The target is a glyoxalase/fosfomycin resistance/dioxygenase domain-containing protein from Bacteroidales.

Target sequence: MVYQSLSPNIGVKSVSETVKFYTDILGFQQMMSVPESGDLVWAMVGSGNITIMFQEEQNLKDEYPELNERGINSALTFYIKVKGMDILYEKIRNTNSLVKEWHKTFYGADEFAIMDNNGFILTITEDK

Starting minibinder: QSADDPERVAEELVADLRRYAAERGVSEDNPDVQRMIALRRENPAIFARLGDAPLRKFIRIVAQ

Here is the predicted structure of the unmutated complex.
């Protein structure tokens, strides 16, 4: 058995605001939304081969009633390889989105971390 | 697939969309379905790489 793809679907309070953060700040491209405009229920953003989906949290809880008793939490974080890490850092370094400054890890990787508009942490790194 | 012709790939992607919509009772005349058809026709390489999971989620949302 082989897993072939993974695309996170994240419950958020505002899909429109989340898409705006991911497109305007993080440089993702909006690939699709439902509806096309207005109060979005669902959207997908992408960059290269990766995608992330956002669903309005009550709509998601209606789809999976099990979520009603558990609450949404931010224990999940993302670890993302990029190209142009310095370009992104310069864009966000003086904003409240930066939660961990650019540093080198003990194993030699350059990293920094961003918090999105929902409180999810994204660790950004780049291969040399 | 031996032929990676963008127009043929786009037609296959649209056929997949139409099949998933029909399976869920979603009309092809639905504006969101029409917009996804256009997007898949204009971006066949991107949507071919994304696979079916985002499409299935899209159809579920529209079918609500």
């Amino acid at each position: 058995m082989v897993y072939q793809s993974l695309s996170p679907n994240i419950g958020v309070k505002s899909v429109s605001e989340t898409v705006k953060f991911y497109t305007d700040i993080l440089g993702f491209q909006q690939m699709m939304s439902v509806p096309e405009s207005g109060d979005l229920v669902w959207a997908m953003v992408g960059s290269g081969n990766i995608t992330i989906m956002f669903q309005e949290e009550q709509n998601l809880k209606d789809e999976y009633p099990e979520l009603n008793e558990r609450g949404i939490n931010s224990a999940l974080t993302f670890y993302i390889k990029v190209k142009g890490m310095d370009i992104l850092y310069e864009k966000i370094r003086n904003t409240n989105s930066l939660v961990k400054e650019w540093h080198k890890t003990f194993y030699g990787a350059d990293e920094f971390a961003i918090m999105d508009n929902n409180g999810f942490i994204l660790t950004i790194t780049e291969d040399k | 697939q031996s032929a990676d012709d963008p127009e043929r790939v786009a037609e296959e992607l649209v056929a997949d969309l139409r099949r998933y919509a029909a399976e869920r009772g979603v009309s092809e005349d639905n504006p969101d379905v029409q917009r996804m058809i256009a997007l898949r026709r204009e971006n066949p390489a991107i949507f071919a790489r994304l696979g079916d999971a985002p499409l299935r989620k899209f159809i579920r949302i529209v079918a609500q």

All structures and shifts in binding described here were predicted by computation, not measured.

Bearing R40M+I46Q+L50M+F58M, the binder was predicted to bind more strongly. Its Q46 settled against target M31, and M50 reached target M44 as well as T51. M58 kept the phenylalanine's contacts with target M32 and W42 but lost V34, while position 40 made no lasting contact either way. Flexible methionines may suit this methionine-rich sheet, although no single change could be credited. The variant became the template, the best design so far and the basis for further changes.

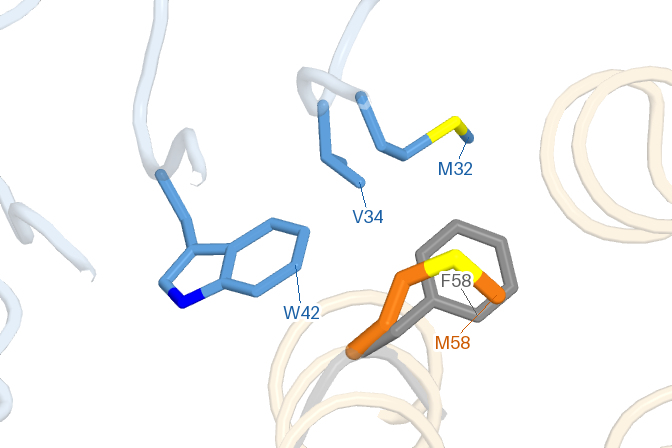
F58M beside target M32, V34 and W42, with the old side chain gray, the new one orange and target residues blue. In every panel, a dashed line is a polar contact in that particular model; the text follows the consensus of the predictions, so the two can differ.

Once F47Y was introduced, the design became a tighter binder in the model. The ring still lay against target M31 and M44, and the tyrosine added a hydrogen bond to the backbone of M31. The new hydroxyl probably explained the gain, supplying a polar anchor at no cost in packing. Y47 joined the template.

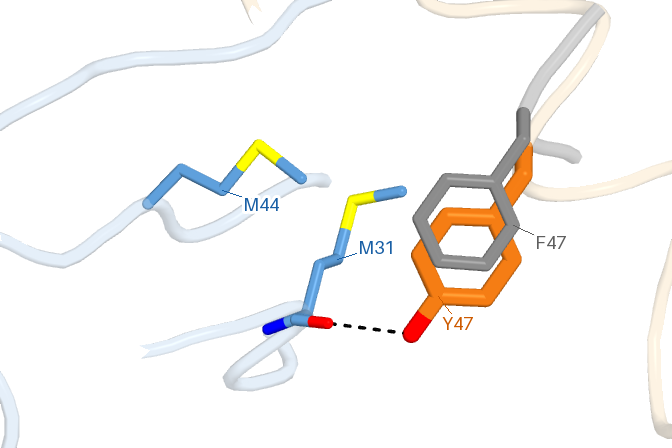
F47Y with target M31 and M44.

On the next prediction, M50L+K57R+M58R+R60E made binding far weaker. The variant could not be placed reliably on the target, so its contacts were unknown. Plausible liabilities were a charge at binder position 58, where methionine had covered target M32 and W42, and an acid replacing the arginine paired with target E63.

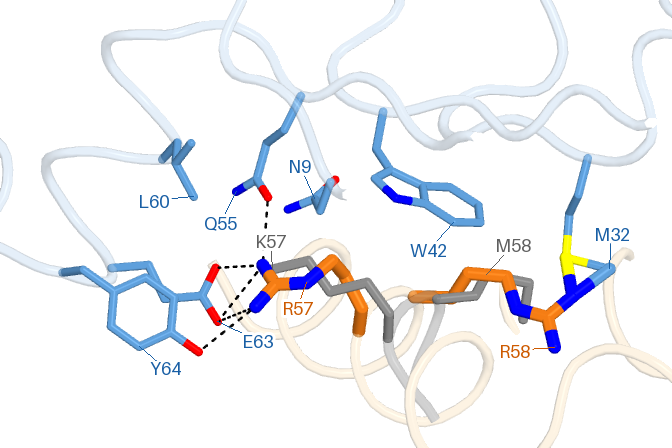
K57R+M58R amid target residues including M32, W42, Q55 and E63.

Placed in the template, M36R+P54D+K57N+R60E seemed highly unfavorable to predicted binding. Binder N57 hydrogen-bonded to target W42 but lost the lysine's hydrogen bond to Q55 and salt bridge to E63. Binder E60 set a negative charge beside that same glutamate, and D54 brought another against target W42 and M44. Trading attraction for repulsion at target E63 probably contributed, and the template was retained.

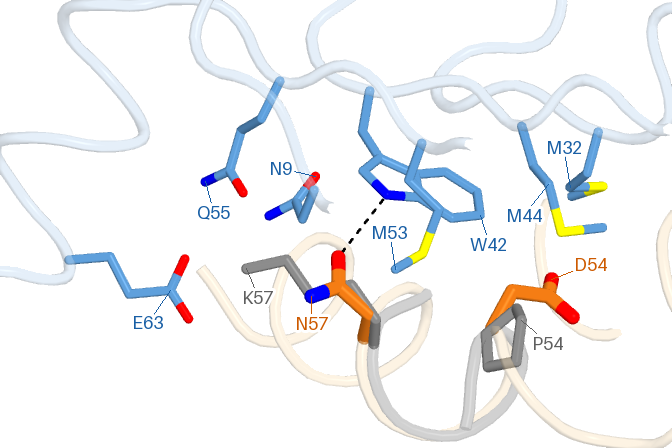
K57N+P54D near target W42, M44, M53, Q55 and E63.

With D32F+L39K+Q46L+M50R, the binder was expected to hold the target much less strongly. Its L46 still touched target Q29 but could not form the glutamine's hydrogen bond. R50 left target M44 for hydrogen bonds to T51 and the backbone of G48 and I50. Binder F32 added contact with target P35, while nearby R35 lost its hold on target M32 and S33. The new contacts apparently did not repay the losses.

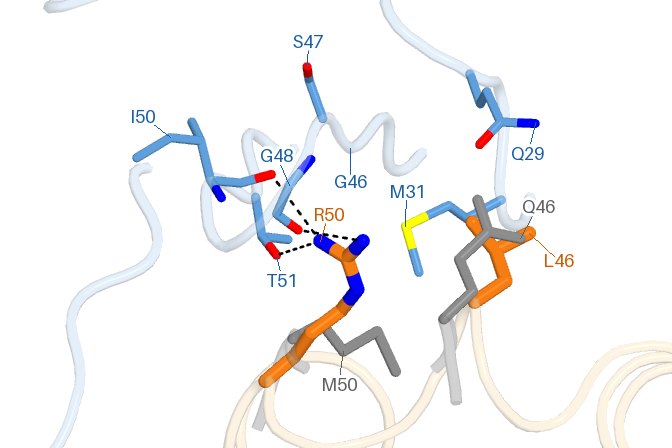
M50R+Q46L with target Q29, M31, G48, I50 and T51.

After D32Y+Q46I+R60Y+Q64A went into the template, the modelled binder became far weaker. Its Y32 spread over target M32, V34, P35 and E36, but the other changes removed polar links. I46 lost the hydrogen bond to target Q29, and A64 the one to target N59. Y60 merely rested on target E63, without the arginine's salt bridge or its hydrogen bond to target Y64. Broader aromatic contact seemed a poor substitute for these pairings.

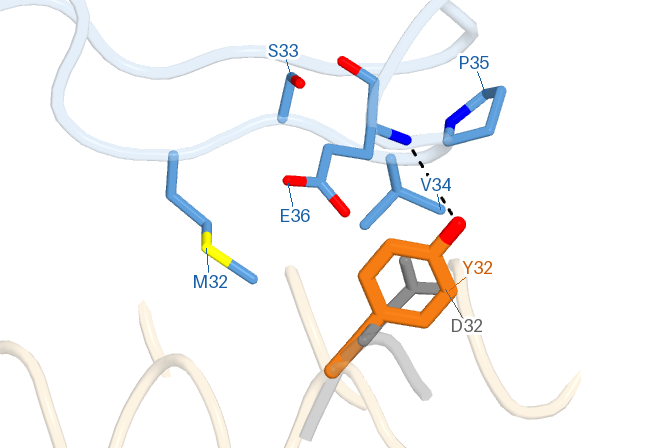
D32Y beside the target stretch from M32 to E36.

According to the prediction, Q46M+K57Q+V62W+Q64Y weakened binding greatly. Binder Q57 preserved contact with target W42, M53 and Q55 but, being neutral, formed no salt bridge with E63. The hydrogen bonds to target Q29 and N59 also disappeared, and bulky W62 lay on target M32 where valine had met V34. Lost polar links and an altered fit could both have mattered.

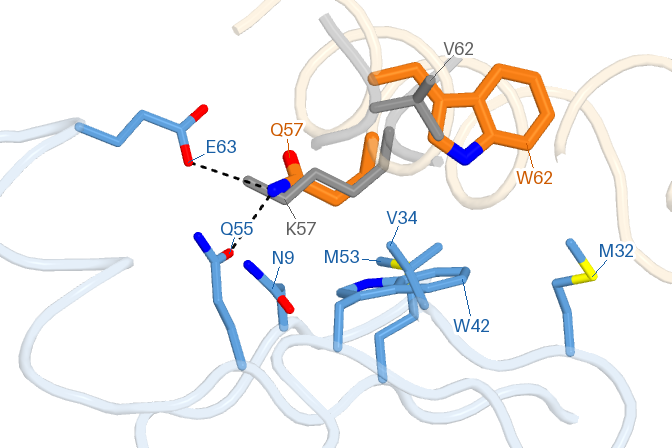
K57Q+V62W among target M32, V34, W42, M53, Q55 and E63.

In the template, R35M+A53Y+M58F+I61F appeared very detrimental to computed binding. Binder M35 gave up the arginine's salt bridge to target E36 and hydrogen bond to the S33 backbone. F61 reached the same target residues as the smaller isoleucine, and Y53 met target M53 while binder K57 lost that contact. The added rings may have disturbed their neighbors while offering little in return.

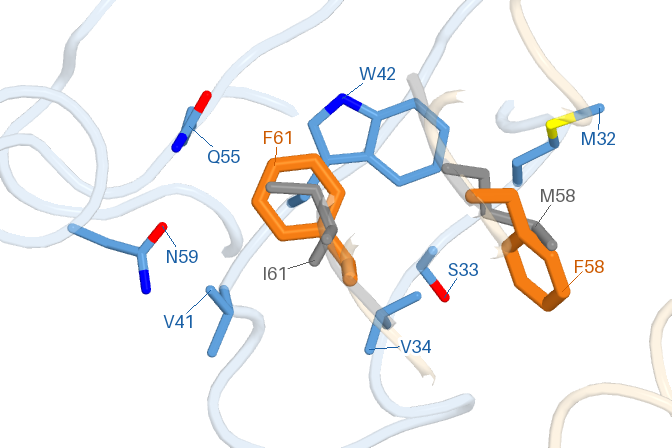
I61F+M58F with target M32, V34, V41, W42 and Q55.

Carrying M36I+Q46L+R49Q+P54W, the binder was predicted to bind far less strongly. No dependable bound arrangement emerged, so contacts could not explain this step. In the template, compact P54 sat against target M53, and tryptophan may have been too large for that space. Binder L46 also had no means of keeping the side-chain hydrogen bond to target Q29.

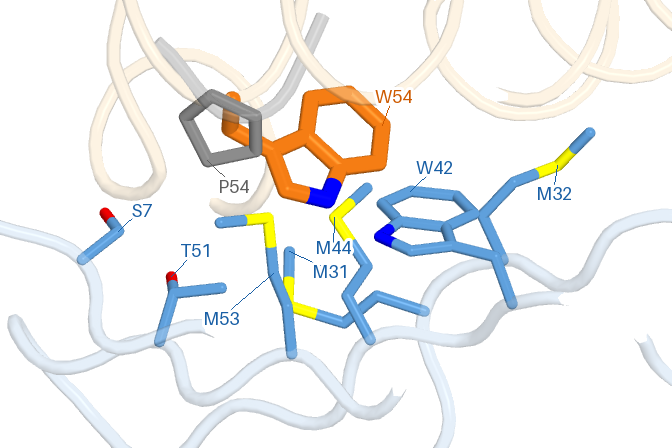
P54W, overlaid on the template's pose, near target S7, W42, M44, T51 and M53.

Once L39A+Y47S+M50R+R60Q was introduced, the design became a much weaker binder by prediction. Its small S47 lost both the tyrosine's packing against target M31 and M44 and its backbone hydrogen bond. R50 again turned from target M44 toward the loop around G48, and Q60 offered target E63 a hydrogen bond in place of a salt bridge. Uncovering target M44 was a likely part of the cost.

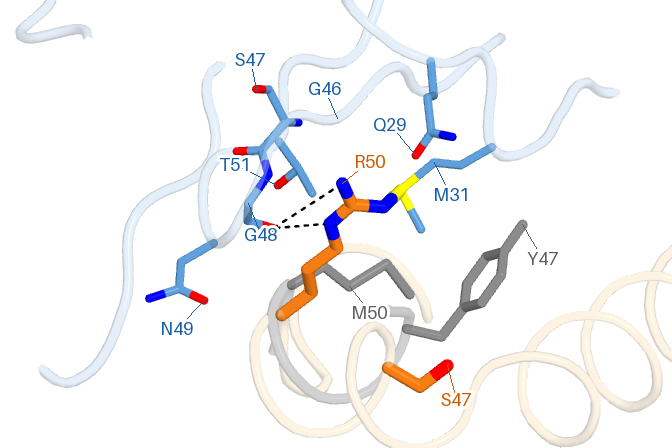
M50R+Y47S beside target M31, G46, G48, N49 and T51.

As modelled, R35Y+M36W+K57V+I61Q made binding much weaker. Binder Y35 and V57 still touched the target but lost the salt bridges to its E36 and E63, respectively. Polar Q61 retained target V34 and W42 while releasing V41 and Q55, and W36 moved from target M32 to S33 and V34. Charge pairing and nonpolar fit thus seemed to suffer together.

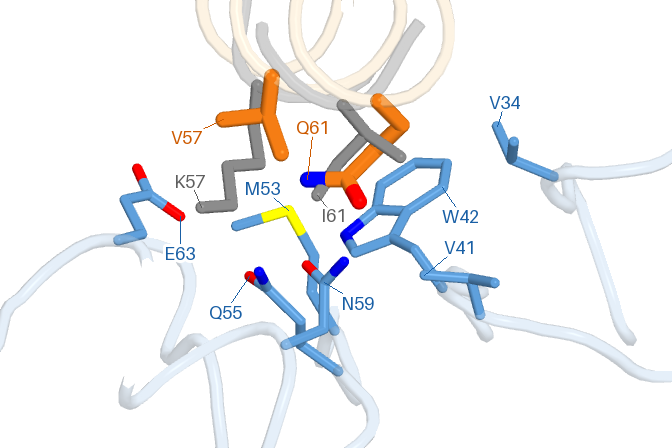
I61Q+K57V with target V34, V41, W42, M53, Q55 and E63.

It seemed from the computation that Q46I+Y47F+M50L+M58F was unfavorable to binding. This step returned all four positions to their starting residues, removing the hydrogen bonds to target Q29 and the M31 backbone. Neither F47 nor L50 of the binder covered target M44, although F58 regained target V34. The loss was less severe than in the preceding step, perhaps because the salt bridges survived.

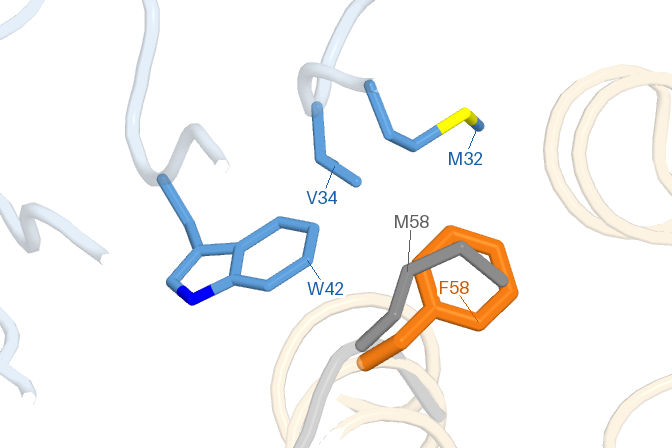
M58F against target M32, V34 and W42.

Bearing M36Q+K57R+M58F+V62E, the binder bound less strongly in the model. Its R57 reproduced the lysine's contacts, including the salt bridge, which suggested that the cause lay elsewhere. Q36 and E62 put polar groups against nonpolar target M32 and V34, and binder D32 moved close to the like charge of target E36. Any of these could have been costly, and the template stayed as it was.

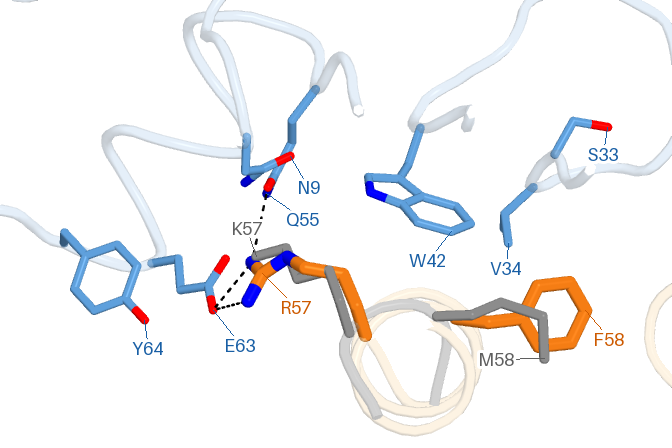
K57R+M58F near target V34, W42, Q55 and E63.

With A10G+Y20I+A53G+R60K in place, the design became a tighter predicted binder. Its K60 preserved the salt bridge to target E63 and the hydrogen bond to target Y64, and also packed against E63. Binder P54 gained contact with target S7, possibly helped by the smaller neighboring G53. Positions 10 and 20, in the binder's first helix, had no persistent target contact. The lysine offered the most direct explanation but was not tested alone, and all four changes entered the template.

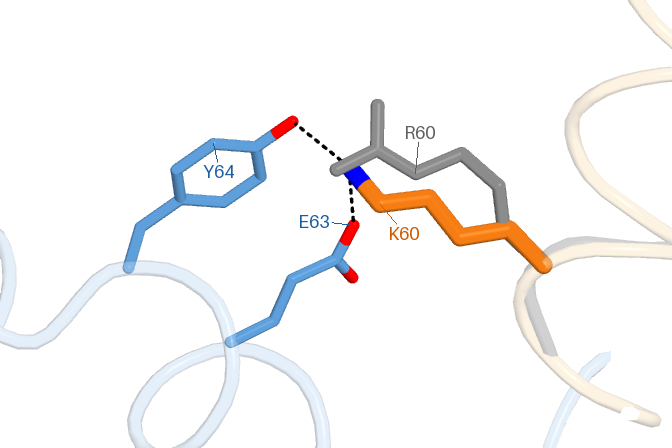
R60K with target E63 and Y64.

On the next prediction, M36W alone made binding far weaker. The methionine had lain against target M32 and M44, whereas tryptophan met M32 and V34. On the same binder helix, D32 lost target V34, and R35 lost target M32 and its hydrogen bond to the S33 backbone. The rigid indole probably displaced these neighbors, and M36 was kept.

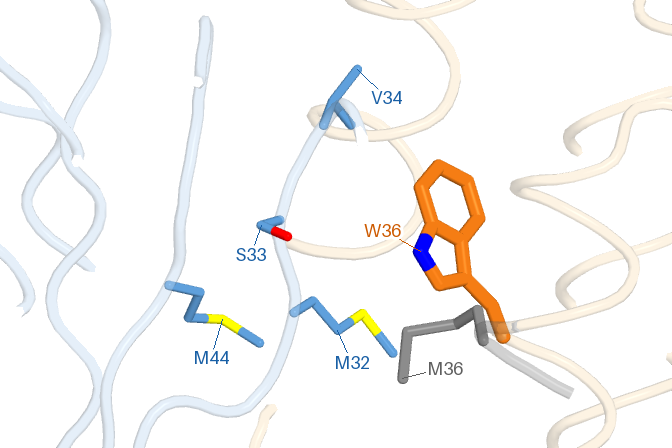
M36W among target M32, S33, V34 and M44.

Added to the template, V26I+D32E+P44A+Q46T appeared strongly unfavorable to modelled binding. The binder's longer E32 only grazed the target, where aspartate had rested on V34. Its shorter T46 lost the hydrogen bond to target Q29 and scarcely reached M31. Binder positions 26 and 44 made no stable contact, but M36 and Y47 both left target M44, suggesting a wider shift in fit. These changes were not retained.

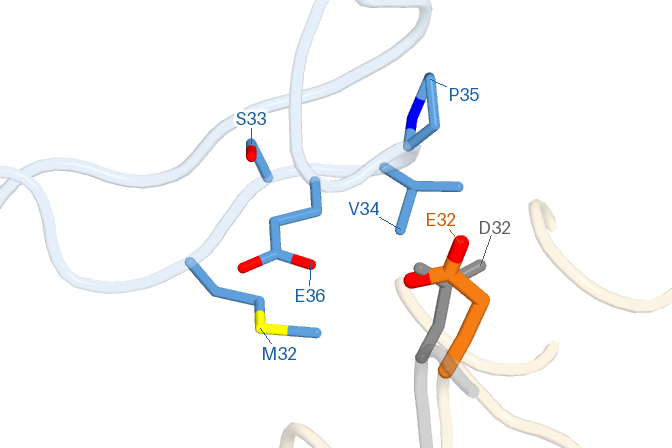
D32E alongside target M32, S33, V34, P35 and E36.

The best design overall carried A10G+Y20I+R40M+I46Q+F47Y+L50M+A53G+F58M+R60K. It was predicted to bind far more strongly than the starting minibinder, through a confidently modelled interface.

Final sequence: QSADDPERVGEELVADLRRIAAERGVSEDNPDVQRMIALMRENPAQYARMGDGPLRKMIKIVAQ

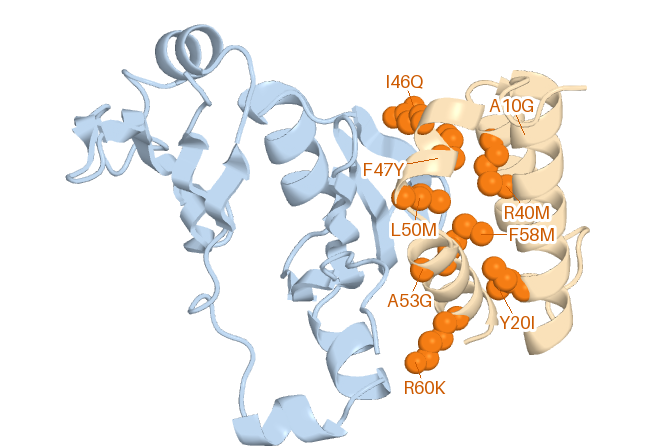
The whole final complex, with the target pale blue, the binder pale orange and side chains that differ from the start as orange spheres.

The predictions favored a binder that covered the target's nonpolar strands with moderately sized, often flexible side chains. Binder M36, M50 and M58 together covered target M32, W42 and M44. Compact P54 met target M44 and M53, I61 lay on target V34, V41 and W42, and V62 shared V34. Tyrosine was preferred at binder position 47, where it combined packing with a hydrogen bond to the backbone of target M31, the only gain traced to a single change.

Around this patch, the predictions favored matched polar partners: binder R35 for target E36, K57 and a positive residue at 60 for target E63, and Q46 for target Q29. The clearest thing to avoid was tryptophan at binder position 36. Evidence from combined changes, and therefore less certain, also argued against neutralizing or reversing those positive charges, placing charges at binder positions 50, 54 or 58, replacing Q46 or D32, and crowding the interface with additional aromatic rings.